Mutations in a minibinder designed against ATP synthase subunit delta

The starting design was a 64-residue, three-helix minibinder modelled against F0F1 ATP synthase subunit delta (possibly a single domain of it) from a Candidatus Gottesmanbacteria bacterium. Its first helix lay along a largely hydrophobic surface of target helices and strands, while the other two reached the target's N-terminal helix and nearby loops.

Target sequence: MSSLAKDARYFVDGVTKYLRRQGTSDAMLPKVSAVLHKISSSARTEKTARVESVVVLSPKEKTEISRLLSRLLTHTVTIECTINKELIGGLRIQVGDWIVDTSLSSQVRTMIDQLTQ

Starting design: QSLAIGILKLIVVFIEFIETGDEKILKELKKTFEEVVEQAKDSEKGQRMVKNALDQMYDIVENQ

Here is the predicted structure of the unmutated complex.
């Protein structure tokens, strides 16, 4: 509890300090804008998200995921759900070229890819 | 499953905060972190999922 709570507080404090410095440093704005542009150029025109989960999502869970993605992308997003038993937990969501991965499996796969290159 | 959706919300609110700098969204971000930490407090798997998500969000900000 305390370790995870400290990590979360450090993250929020760090993000807050980072954004306060944005008003004083032009060097950071292009990097933040480039991240947002990647999301905007591909994901913002896509109206369907592919959602992978370990178990079947309930109607309530589907509605919440759709609501969150629609909020982020500022238009209605429908979801196409599939089961992926190889996920170690969480969700893998793809909207255009943008991938949101709340699972543990993406870090394992990234390590494997690095080792095989 | 509810932890995974909580983490998704965290990412969404985080992106909105870095895009806008809106203090209302910062308050929502802090509340969302508190909710996610509470949901994960009794599970080693849950705590690792939250840590992984924090690392990914740091990558968005710091490795650009």
């Amino acid at each position: 509890m305390s370790s995870l709570a400290k990590d979360a507080r450090y993250f929020v404090d760090g993000v807050t300090k980072y954004l306060r410095r944005q008003g004083t440093s032009d060097a950071m704005l292009p990097k933040v804008s480039a991240v947002l542009h990647k999301i905007s150029s591909s994901a913002r025109t896509e109206k369907t998200a592919r959602v992978e989960s370990v178990v079947v999502l309930s109607p309530k869970e589907k509605t919440e995921i759709s609501r969150l993605l629609s909020r982020l992308l500022t238009h209605t997003v429908t979801i196409e759900c599939t089961i992926n038993k190889e996920l170690i937990g969480g969700l893998r969501i793809q909207v255009g070229d943008w991938i949101v991965d709340t699972s543990l499996s993406s870090q394992v796969r990234t390590m494997i890819d690095q080792l095989t290159q | 499953q509810s932890l995974a959706i909580g983490i998704l919300k965290l990412i969404v609110v985080f992106i909105e905060f870095i895009e806008t700098g809106d203090e209302k969204i910062l308050k929502e971000l802090k509340k969302t972190f508190e909710e996610v930490v509470e949901q994960a407090k009794d599970s080693e798997k849950g705590q690792r999922m939250v840590k992984n998500a924090l690392d990914q969000m740091y990558d968005i900000v710091e490795n650009q």

All structures and effects on binding were computed by a prediction model, not measured. Each mutant was compared with the template, the best design up to that point. Mutations were always in the binder, and the contact partners named belong to the target.

(1) Ala4Gly, Lys45Ile and Lys51Tyr were combined. In helix 1, Ala4 had packed against target Gly90 and Leu91; in helix 3, Lys45 had hydrogen-bonded to the Ile88 backbone and Lys51 had grazed Asp7. Predicted binding was stronger, and this mutant became the template. Gly4 kept little contact, but Ile45 packed against Ile88, and Tyr51 against Leu4 and Asp7, hydrogen-bonding to the latter. The added packing probably helped, although no mutation was tested alone.

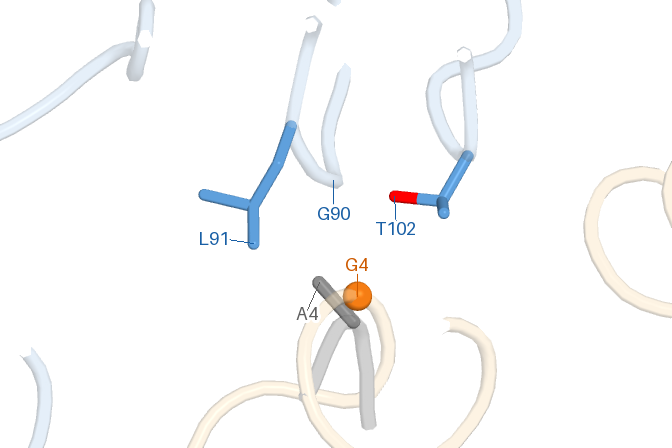
Ala4Gly beside target Gly90, Leu91 and Thr102, with the old side chain gray, the new orange and target residues blue. The close-ups each come from a single predicted structure, whose polar contacts are dashed; the text counts only contacts that most of the models share.

(2) Leu26Glu replaced a helix 2 residue that only brushed target Val12 and Thr16. Predicted binding was essentially unchanged. Glu26 met Thr16 and formed a salt bridge with Arg20, but binder Glu23 lost its own bridge to that arginine, suggesting an even trade.

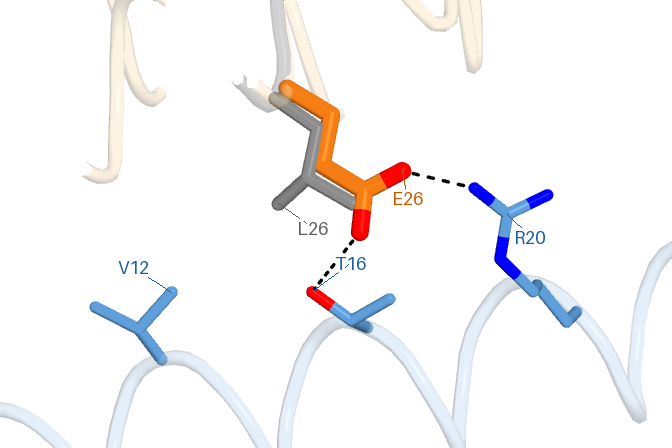
Leu26Glu with target Val12, Thr16 and Arg20.

(3) Leu8Ile altered a helix 1 side chain seated against target Ile65, Leu68 and Ile93. By the model, the mutant was less likely to bind. Ile8 kept Ile93 and gained Leu91 but lost the two helical partners. Branching nearer the backbone apparently fitted this pocket poorly, despite equal size and similar hydrophobicity.

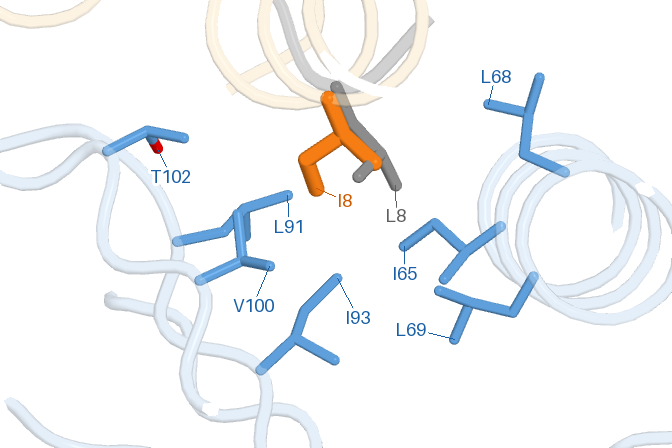
Leu8Ile among target Ile65, Leu68, Leu91 and Ile93.

(4) Gln1Phe, Glu19Arg and Glu23Lys came together. Gln1 had lightly touched target Glu61, Glu19 had contacted Leu36 and paired with Arg44, and Glu23 had paired with Arg20. Predicted binding stayed level. Phe1 reached Lys60, Arg19 hydrogen-bonded to the Leu72 backbone, and Lys23 had no stable partner. Both salt bridges were either dispensable or offset by the new contacts.

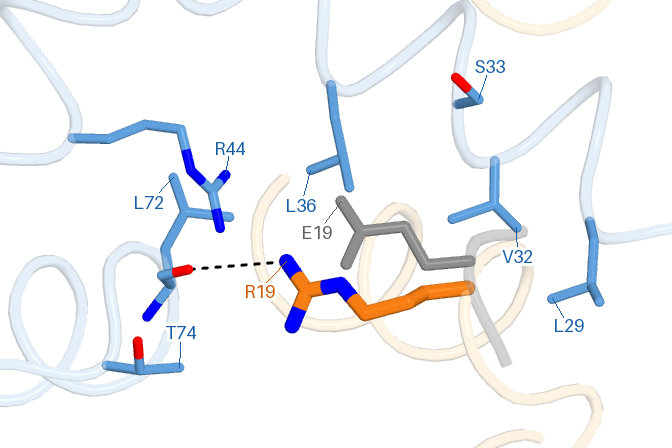
Glu19Arg near target Leu36, Arg44 and Leu72.

(5) Ile5Gln and Phe17Tyr changed helix 1 residues that lay against target Glu61, Glu64 and Ile65, and against Leu19, respectively. The pair weakened predicted binding. Gln5 lost Glu64, Tyr17 kept Leu19, and binder Val12 lost Leu68 and Arg71. Both mutations added polarity beside hydrophobic partners, so either could have been responsible.

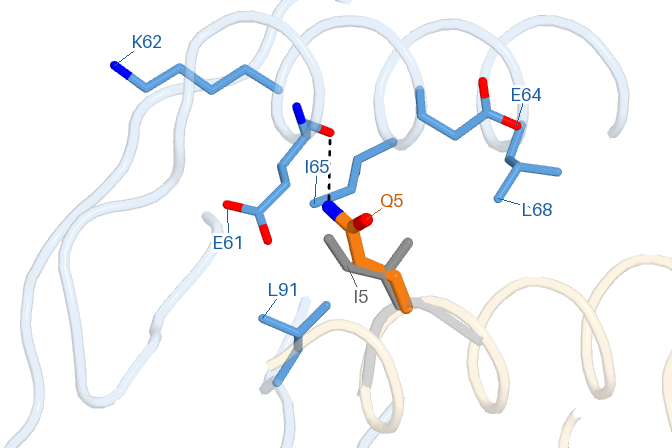
Ile5Gln with target Glu61, Glu64 and Ile65.

(6) Leu8Tyr was paired with Tyr51Asp. Leu8 had occupied the target's Ile65/Leu68/Ile93 pocket, and Tyr51 had engaged Leu4 and Asp7. Predicted binding was much weaker. The binder shifted, with Tyr8 touching Ile65, Leu69, Ile93 and Val100, and Asp51 barely reaching Leu4. The ring may have been too bulky for the pocket, while Asp51 gave up a hydrogen bond and brought negative charge toward target Asp7.

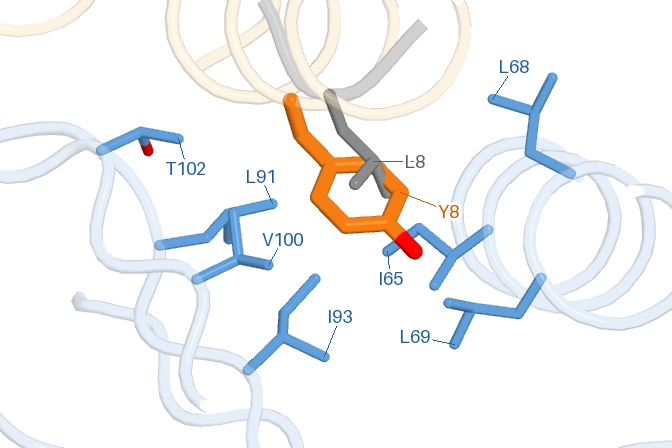
Leu8Tyr among target Ile65, Leu68, Leu69, Ile93 and Val100.

(7) Leu54Met and Gln64Tyr replaced a helix 3 residue resting on target Phe11 and the C-terminal residue, which skimmed Lys31 and Val35. The model found binding about as likely as before. Met54 kept Phe11 and added Ala8, and Tyr64 leaned on Lys31, while binder Glu19 lost its bridge to Arg44. Methionine seemed an adequate hydrophobic substitute.

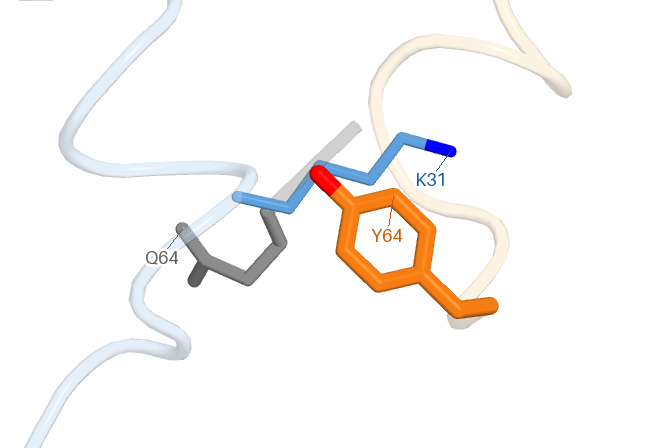
Gln64Tyr near target Lys31, with the old binder laid onto the new pose.

(8) Gln1Asp accompanied Val37Ile. Gln1 had been marginally in contact with target Glu61, and Val37, in helix 2, had packed against Leu4 and Ala5. No clear change in predicted binding followed. Asp1 remained peripheral and Ile37 kept the same partners, so the extra carbon apparently offered little.

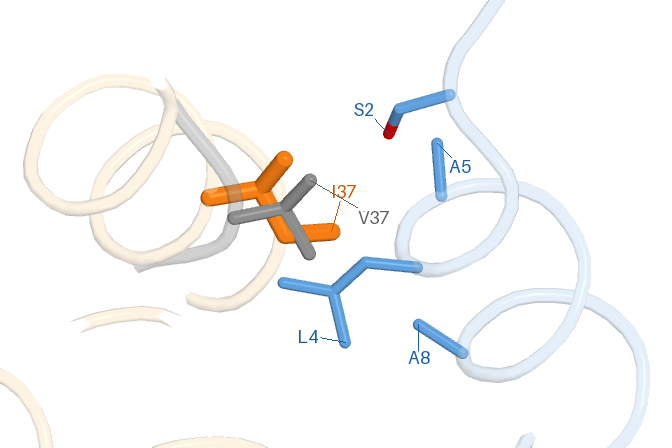
Val37Ile against target Leu4 and Ala5.

(9) Ile7Asn, Phe17Leu and Phe33Leu were introduced together. Ile7 had touched target Thr102, Phe17 had touched Leu19, and Phe33, in helix 2, had spanned Ala8, Phe11 and Val12. Predicted binding matched the template's. Asn7 and Leu17 kept their partners, whereas Leu33 retained only Ala8, suggesting that neither aromatic ring was essential.

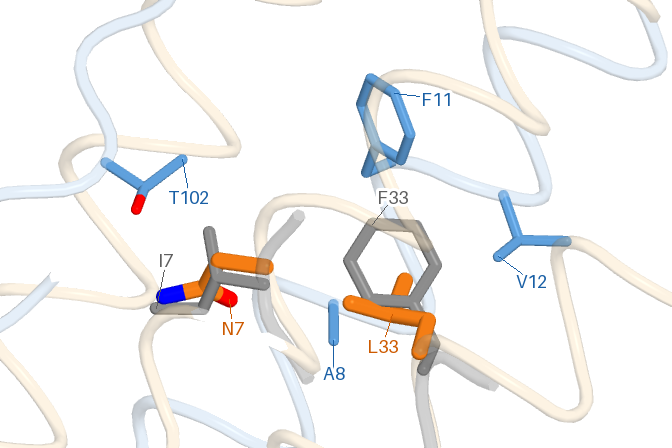
Phe33Leu and Ile7Asn with target Ala8, Phe11, Val12 and Thr102.

(10) Phe17Leu was next combined with Ala40Ile. Phe17 had rested on target Leu19, and Ala40 had scarcely reached Leu4. This mutant was less likely to bind, by the model. Leu17 kept Leu19 and Ile40 packed against Leu4, but binder Val37 lost Leu4 and binder Phe14 lost Val15. Since Leu17 was tolerated in mutant 9, crowding by Ile40 was the likelier cause, though it was not tested alone.

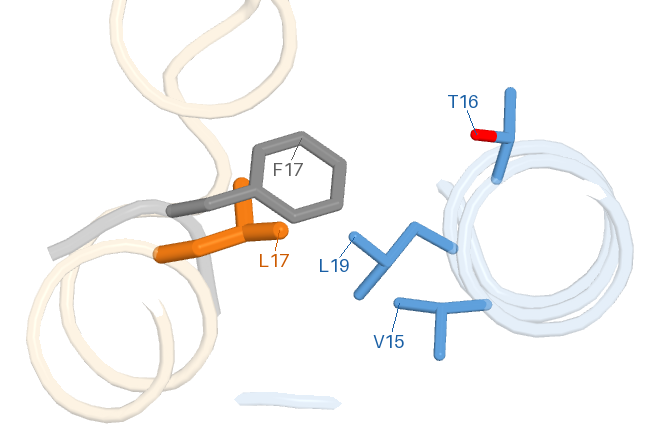
Phe17Leu beside target Val15, Thr16 and Leu19.

(11) Leu8Thr and Lys9Glu changed neighbors in helix 1. Both had touched target Leu68, and Leu8 also Ile65 and Ile93. Predicted binding weakened. Thr8 lost Ile65, and Glu9 sat close to the like-charged Glu64. An underfilled pocket, charge repulsion or both could explain the decline.

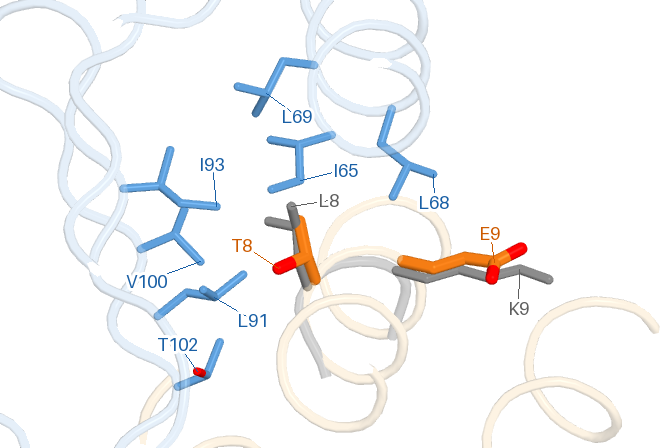
Leu8Thr, from the mutant also carrying Lys9Glu, among target Ile65, Leu68 and Ile93.

(12) Glu19Ala shortened a residue at the end of helix 1 that had contacted target Leu36 and formed a salt bridge with Arg44. The model rated binding more likely, making this the new template. Ala19 packed against Lys31 and Val32, and binder Ile15, Phe17 and Ile60 gained Val35, Thr16 and Ile39, respectively. The small side chain probably allowed a closer approach that outweighed the lost bridge.

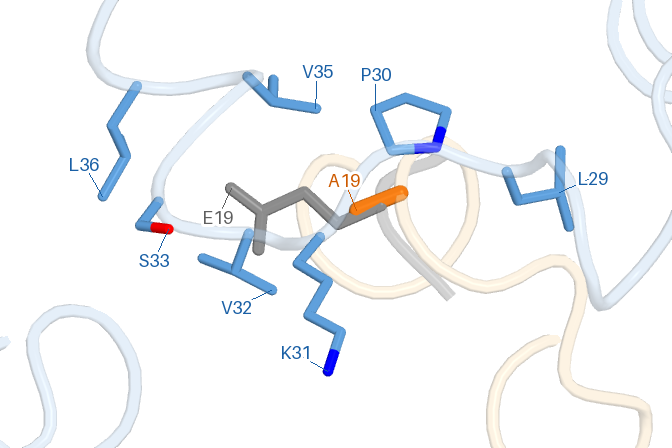
Glu19Ala with target Lys31, Val32, Val35 and Leu36.

(13) Phe14Leu, Ala19Gln and Glu23Met were made jointly. Phe14 had packed against target Phe11 and Val15, Ala19 against Lys31 and Val32, and Glu23 had paired with Arg20. Predicted binding fell sharply. Leu14 lost Phe11, Gln19 moved to Leu36, and Met23 had no lasting contact. Binder Ile15 and Phe17 also gave up their recent gains. Lost aromatic packing and renewed bulk at position 19 were plausible causes, but could not be separated.

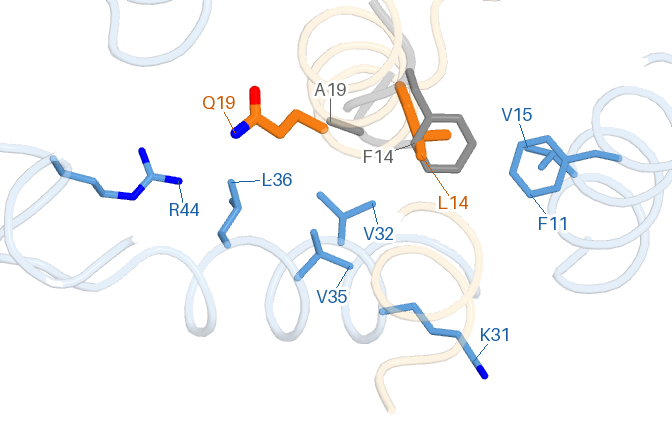
Ala19Gln and Phe14Leu with target Phe11, Val15, Lys31, Val32 and Leu36.

(14) Lys30Arg and Phe33Met altered helix 2, where Lys30 had touched target Val12 and Phe33 had covered Ala8, Phe11 and Val12. Predicted binding strengthened, and both mutations passed into the template. Arg30 formed a salt bridge with Asp13, Met33 kept Ala8 and Val12, and binder Met49 gained Leu104. The new charge pair and methionine's flexibility may each have contributed.

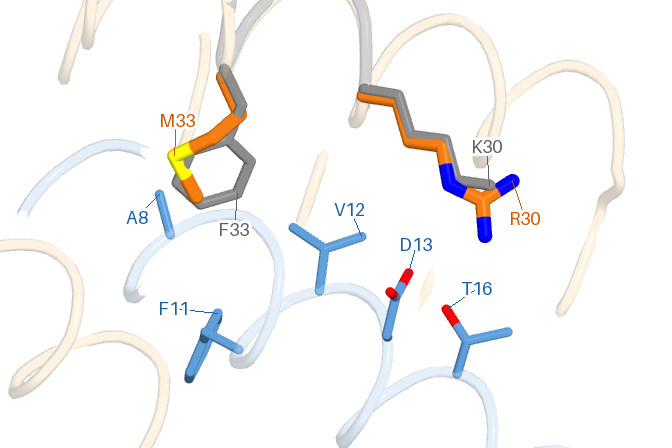
Phe33Met and Lys30Arg with target Ala8, Phe11, Val12 and Asp13.

(15) Gln1Met replaced the N-terminal residue, then loosely touching target Val54, Val55, Glu61, Gly90 and Leu91. The binding prediction hardly moved. Met1 lay against Lys60, Glu61 and Glu64, a charged surface that presumably offered little hydrophobic burial.

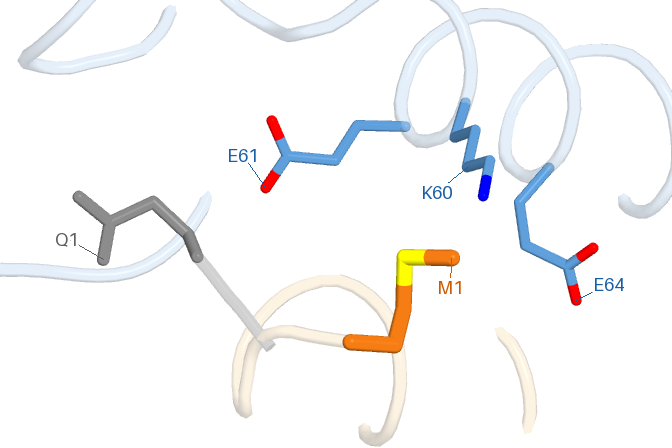
Gln1Met near target Lys60, Glu61 and Glu64, with the old binder laid onto the new pose.

(16) Leu8Arg, Phe14Glu and Glu28Tyr were combined. Leu8 had filled the target's Ile65/Leu68/Ile93 pocket, Phe14 had lain on Phe11 and Val15, and Glu28, in helix 2, had paired with Arg71. Binding was far less likely, by the model. The binder could not be placed reliably, so new contacts were unknown. Putting two charges into hydrophobic sites while removing a salt bridge probably disrupted the interface.

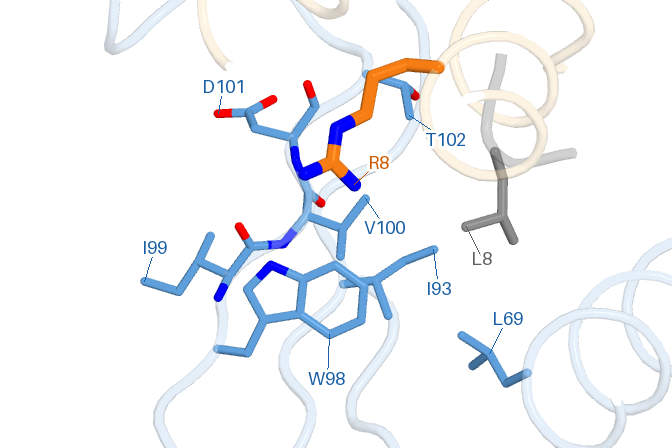
Leu8Arg near target Leu69, Ile93 and Val100, with the mutant laid onto the template's pose.

The best design was mutant 14, carrying Ala4Gly, Glu19Ala, Lys30Arg, Phe33Met, Lys45Ile and Lys51Tyr. Its interface was modelled with confidence, and its predicted binding was much stronger than that of the starting design.

Final design: QSLGIGILKLIVVFIEFIATGDEKILKELRKTMEEVVEQAKDSEIGQRMVYNALDQMYDIVENQ

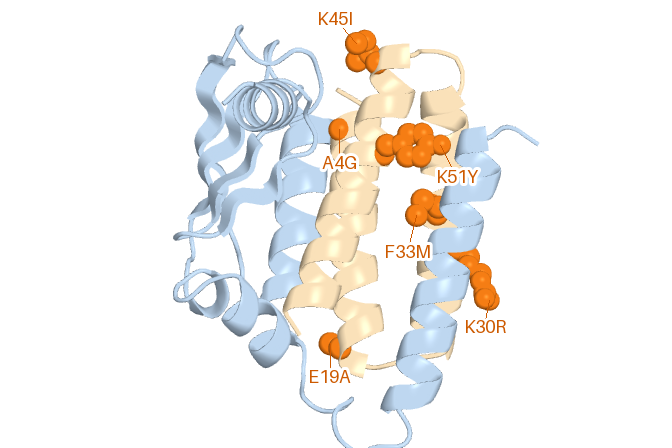
The final complex, with the target pale blue, the binder pale orange and side chains differing from the start as orange spheres.

Overall, the predictions favored a hydrophobic helix 1, with Leu8 in the target's Ile65/Leu68/Ile93 pocket, Ile5 beside Ile65, Phe14 on Phe11 and Val15, and a small residue at position 19 against Lys31 and Val32. Further support, established only in combinations, came from Met33 on target Ala8 and Val12, Ile45 on Ile88, Tyr51 on Leu4 and Asp7, and Arg30 paired with Asp13. Binder positions 1, 7, 26, 37, 54 and 64 tolerated the changes tried, and a new salt bridge was no guarantee of gain. The predictions argued most consistently against replacing Leu8, even with isoleucine. With less certainty, they disfavored polarity at position 5, loss of the ring at 14, bulk at 40, and acidic residues at 9 or 51 facing the target's own acids.